Q: What surface of the target does the binder cover?

A: The target is a polymerase nucleotidyl transferase domain-containing protein from a Gemmatimonadota bacterium. The binder, a 76-residue minibinder, covers its N-terminal helix, a nearby strand, and a short helix and loop bordered by charged residues. All structures and outcomes here are computed, not measured.

Q: These are the starting sequences.

Target: MDGIQAARTFMNVYFPDCISVVLFGSVARGEASPRSDLDLLVLMPHEVQPYRRSYAEYGWFIEVWVVSRRYAEATVRRPDRNQNPVALTAYAEGLVLKDEQDFAKLLRGKARAILKEGPPPLTNQEIDTYRYVITDWLDDFVDTSQYDQAILVAHDLTVKAAEFMVALHGHWIGERRWLYRALQDIDHPLAGRFLEQLVGYCKTGKKDGLASHIEAVLALAGGRLYAGFQQALDD

Binder: SFVLVDYTAEELYDYFLDNVMDDNLREFRGDREEGRRSLEDVKDQFFSNFRSAFSSEDDYDRIRDRVRDEIDRYFR

Predicted structure:
Amino acid sequence: MDGIQAARTFMNVYFPDCISVVLFGSVARGEASPRSDLDLLVLMPHEVQPYRRSYAEYGWFIEVWVVSRRYAEATVRRPDRNQNPVALTAYAEGLVLKDEQDFAKLLRGKARAILKEGPPPLTNQEIDTYRYVITDWLDDFVDTSQYDQAILVAHDLTVKAAEFMVALHGHWIGERRWLYRALQDIDHPLAGRFLEQLVGYCKTGKKDGLASHIEAVLALAGGRLYAGFQQALDD
Amino acid sequence: SFVLVDYTAEELYDYFLDNVMDDNLREFRGDREEGRRSLEDVKDQFFSNFRSAFSSEDDYDRIRDRVRDEIDRYFR
């Protein structure tokens, strides 16, 4: 049973009353491997606490995100800088398998418009939060003498600075490979050298290249921040 | 009212160009020969996983050949 037949059979058996189903992820993108699963976003007609569940059916592993109308509509009204939740890119780019009253089609238009518009600019508080955290982790990286500990700091530092670079240039922050792709879209010399500098540290143990790169990223927004930072705490 | 979405062969062609080919070309970082091979693999995976979405073998073969021609044109 091929991917789309399995997805259609699955939705008819497991979610007969759903409003819409969108197939997304690696299969929909043509990037599937023999180990790839089917990724489905299912919209239910009633309120449901959004959840994710995995299945093994029809010769496929099937990962299903089940959402309510309220959840789906909130996703396209309040964009997350990390492009979270999954629904935004799923509606924008996925293959619609079922669509009552053109609901998925409508959400696709909204999701694409949001992605094209880009995220809101960083606020001064957000910039200072990045600067404070990156400053602290940069000092930690430089001061940590044990390689095993410093390499963990180097990874986290590089990722945080890359997120800052992406956000400063008005692009959506992604996770893992999506963050790397966002960096590639930035027309700035620093954007192309994050992984080179991290790999250089990992291979040689020499910190100067990565440390200088992170310093240059901070300089785009006012440099290091040690004092005057304040952040509210959540309940 | 409720309607299952059935895609025409032309709609699946347009979906591939707009949502599969475009994304893969934008994300590719290798040389042209490597890029061509990668996109050929993407095409093969997509058409393998979506075979049953085509109502006829003639439509499947025609659309698959058109996608091959587009890849050839891009890498000409």

Each trial is compared with the reference, the best design so far. What comes of aspartate in place of the binder's Val20, with serine in place of Glu27?

A: The pair scores below the reference. In the binder's first helix, Val20 rests against target Arg29, and Glu27 forms salt bridges with target Arg29 and Arg181. The variant has no reliable predicted pose, so neither substitution can be singled out.

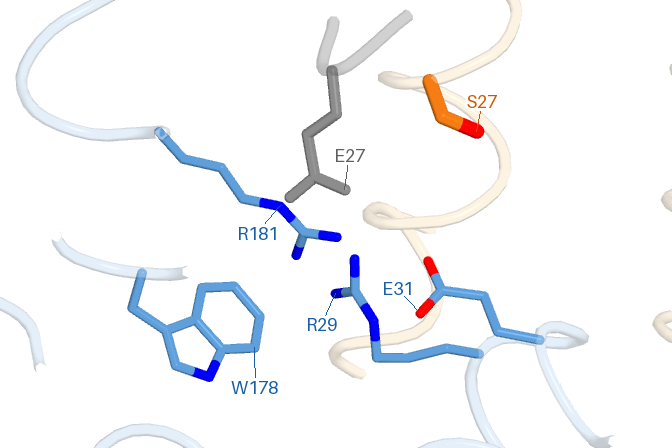
Serine in place of Glu27, overlaid on the earlier pose near target Arg29, Glu31 and Arg181, with the old side chain gray, the new orange and the target's residues blue. Only one of the repeated predictions is pictured each time, with dashes for its possible hydrogen bonds; only those that persist from model to model count as bonds in the text.

Q: And glutamine in place of Asn49, in the second helix?

A: It scores level with the reference. Both residues hydrogen-bond through their backbone to target Gly3 and Ile4 and lie against Val27 and Trp60. Glutamine adds a side-chain bond to the Gly3 backbone, without evident benefit.

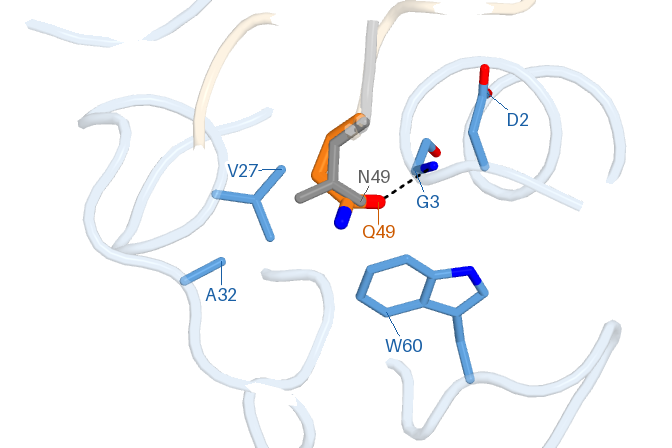
Glutamine in place of Asn49, near target Gly3, Val27 and Trp60.

Q: Serine in place of Val3, in the binder's N-terminal loop?

A: Predicted binding is essentially unchanged. Valine only grazes target Asp99, whereas serine pairs backbones with it and touches Glu100. Elsewhere, binder Ala53 loses contact with target Ile4.

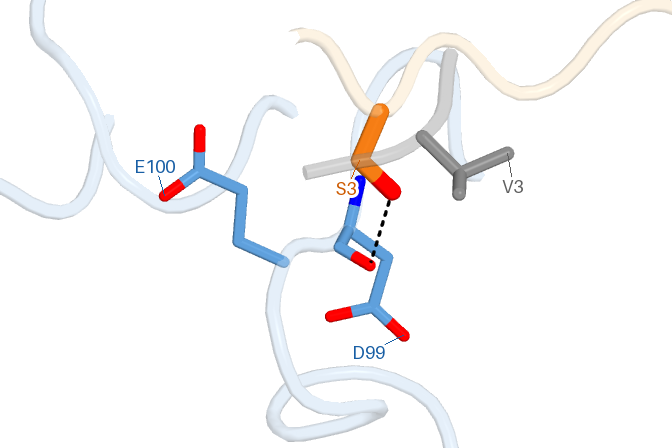
Serine in place of Val3, beside target Asp99 and Glu100.

Q: Threonine in place of Asn49, together with glutamine in place of Ser52?

A: This variant is predicted to bind more weakly. In the reference, these second-helix residues hold the start of the target's first helix, with Ser52 hydrogen-bonding to Asp2. No dependable pose emerges for the variant, leaving the cause open.

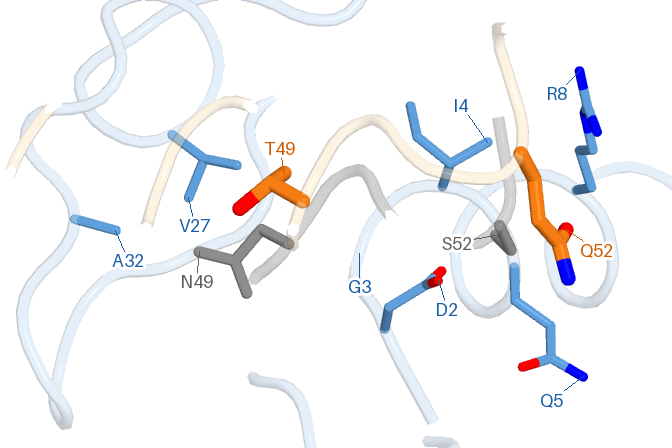
Threonine in place of Asn49 and glutamine in place of Ser52, near target Asp2, Gly3 and Ile4.

Q: Glutamate in place of Asp23, in the first helix?

A: It is expected neither to help nor to hurt. The longer acid stays near the like charge of target Glu93 and loses the salt bridge to target Arg29, which suggests that bridge is dispensable.

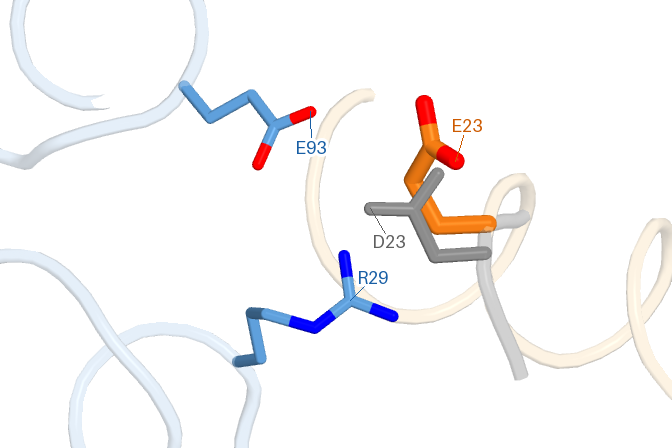
Glutamate in place of Asp23, near target Arg29 and Glu93.

Q: Arginine in place of Val42, in the second helix?

A: This scores far above the reference and replaces it. Valine touches only target Gly30. Arginine keeps that contact and reaches Glu31, forming a salt bridge. Pairing with this acid probably explains the gain, although other contacts shift too, and binder Glu27 loses its bridge to target Arg181.

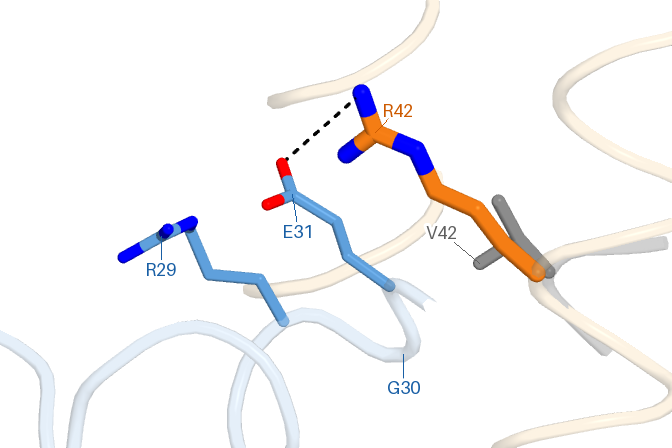
Arginine in place of Val42, beside target Arg29, Gly30 and Glu31.

Q: With Arg42 carried forward, what about valine in place of Asn49?

A: The two designs score about the same. Valine preserves the backbone bonds to target Gly3 and Ile4 and the contacts with Val27 and Trp60, so an amide side chain seems unnecessary here.

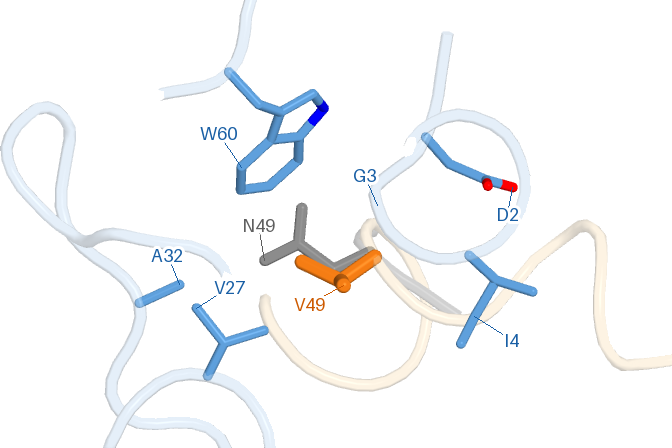
Valine in place of Asn49, near target Gly3, Ile4, Val27 and Trp60.

Q: Histidine in place of Asn19, plus asparagine in place of Ser52?

A: Together they are expected to hurt greatly. Asn19, in the first helix, only skims the target, while histidine meets target Glu93 and hydrogen-bonds to Arg112. Asn52 keeps serine's bonds to target Asp2, loses one to the Gln5 backbone and gains one to Arg8. These contacts don't explain the drop or show which substitution causes it.

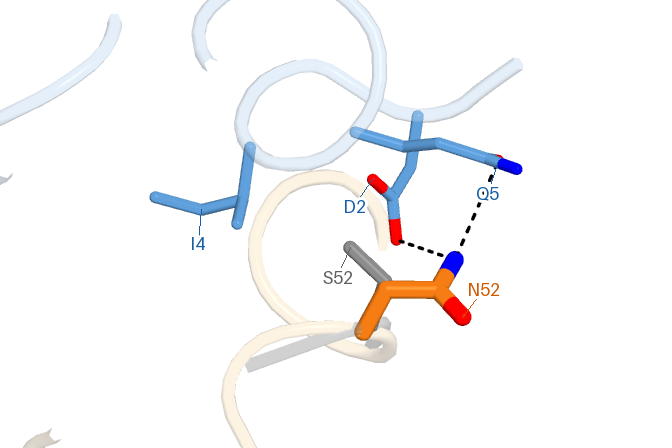
Asparagine in place of Ser52, near target Asp2, Ile4 and Gln5.

Q: Leucine in place of Phe2, with serine in place of Val5?

A: Predicted binding becomes much weaker. In the N-terminal loop, Phe2 makes only glancing contact, and leucine settles against target Met11. Val5 lies along target Val96, Leu97 and Lys98 and bonds through its backbone to Arg8, while serine merely brushes Arg8. Losing that nonpolar cover is a plausible cause, though the substitutions come together.

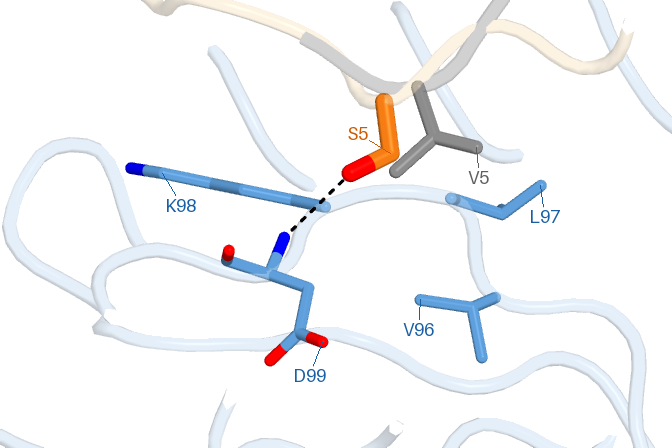
Serine in place of Val5, near target Val96, Leu97 and Lys98.

Q: And glutamate in place of Val5, alone?

A: It scores below the reference. Glutamate still touches target Leu97 and pairs backbones with it, but gives up Val96, Lys98 and Arg8. New contacts from binder Phe2 fail to compensate, suggesting that this strand prefers a compact nonpolar partner.

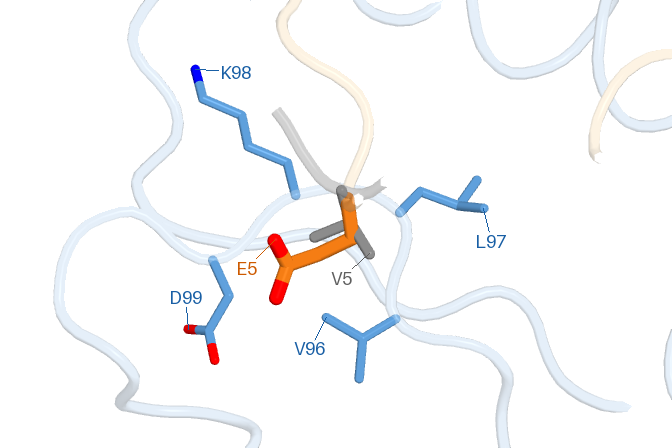
Glutamate in place of Val5, near target Val96, Leu97 and Lys98.

Q: Glutamine in place of Tyr15, in the first helix?

A: That is predicted to bind far more weakly. Tyrosine covers target Gly94 and Leu95 and hydrogen-bonds to the Ala28 backbone. Glutamine keeps Leu95 but bonds to the Glu93 backbone instead. It probably lacks the ring's reach and breadth to span this site.

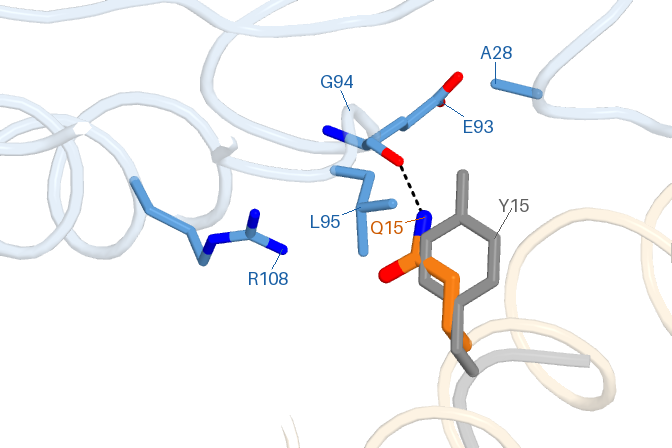
Glutamine in place of Tyr15, near target Ala28, Glu93, Gly94 and Leu95.

Q: Proline in place of the binder's Arg29, in the loop after the first helix?

A: It scores on a par with the reference. Arginine bonds to the backbone of target Gln184 and forms a salt bridge with Asp185, while proline has no lasting contact. Binder Glu27 regains its bridge to target Arg181, which may offset the loss.

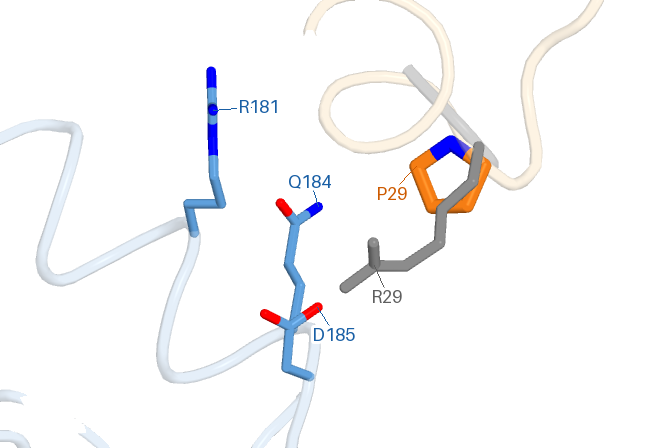
Proline in place of binder Arg29, near target Arg181, Gln184 and Asp185.

Q: Glutamine in place of Tyr7, in the N-terminal loop?

A: This is expected to hurt. Glutamine keeps tyrosine's contact with target Leu95 and its bond to the Val96 backbone, but neither it nor binder Val5 now nestles against Val96. The ring's nonpolar surface seems to matter beyond the hydrogen bond.

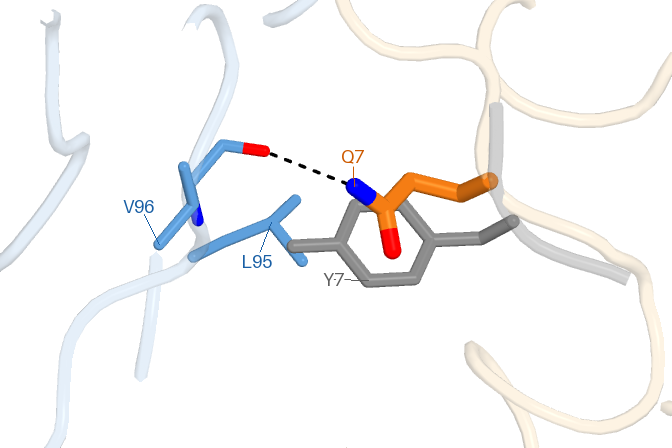
Glutamine in place of Tyr7, beside target Leu95 and Val96.

Q: What about serine in place of Val3 and glutamine in place of Asn49 together?

A: The combination scores above the reference, and both are carried forward. Gln49 again adds a bond to the target's Gly3 backbone. Position 3 shifts from grazing target Met11 and Leu97 to grazing Lys98, Asp99 and Glu100. Each was neutral alone, before Arg42 was present, so neither can take sole credit.

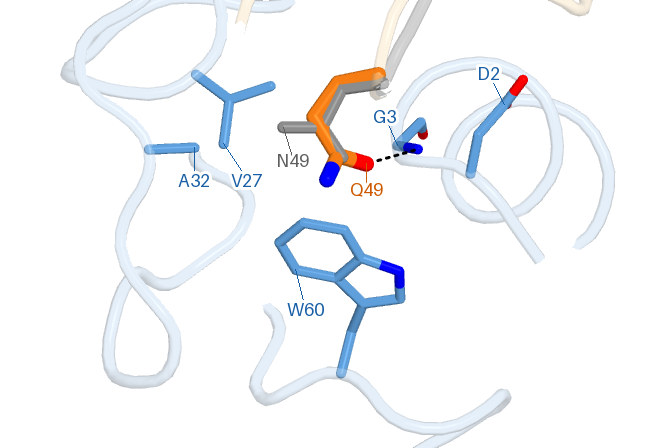
Glutamine in place of Asn49, near target Asp2, Gly3, Val27 and Trp60.

Q: Tyrosine in place of Arg26, in the first helix?

A: It is predicted to bind more tightly and becomes the reference. Arginine sits near the like charge of target Arg181, whereas tyrosine leans on Asp185 and hydrogen-bonds to it. Relieved repulsion and the new contact may both contribute.

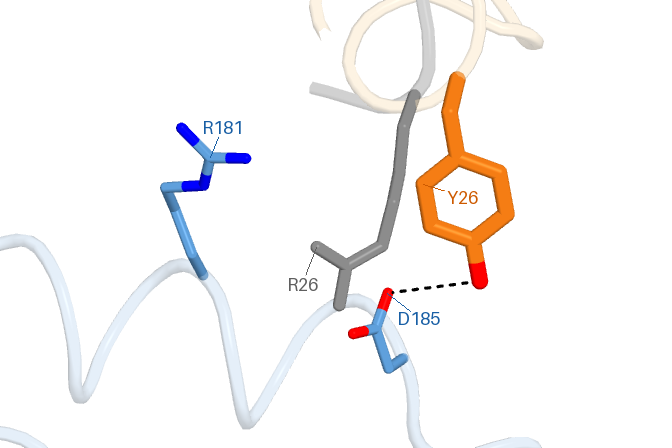
Tyrosine in place of Arg26, near target Arg181 and Asp185.

Q: Which design is best overall?

A: That last one, which carries Ser3, Tyr26, Arg42 and Gln49 and scores far above the start.

Final binder: SFSLVDYTAEELYDYFLDNVMDDNLYEFRGDREEGRRSLEDRKDQFFSQFRSAFSSEDDYDRIRDRVRDEIDRYFR

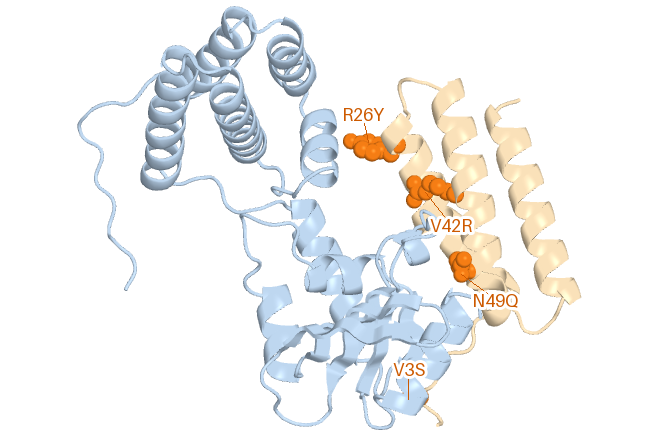
The final complex, with the target pale blue, the binder pale orange and side chains that differ from the start as orange spheres.

Q: What does this target want from a binder?

A: The predictions favor nonpolar cover over the target's strand from Leu95 to Lys98, with valine at binder position 5 and tyrosines at 7 and 15 that also bond to the target's backbone. They favor arginine at 42, facing target Glu31, and tyrosine at 26, where arginine faces a like charge.

At the target's N-terminus, binder position 49 makes backbone bonds and accepts asparagine, glutamine or valine, with glutamine favored alongside Ser3. Binder Phe50 stays against target Ile4 and Leu95, though it is untested. Ser52, Val20 and Glu27 are safer kept, although the evidence comes only from paired substitutions. Binder positions 23 and 29 look more forgiving. Above all, the predictions argue against trading Val5, Tyr7 or Tyr15 for polar, nonaromatic side chains.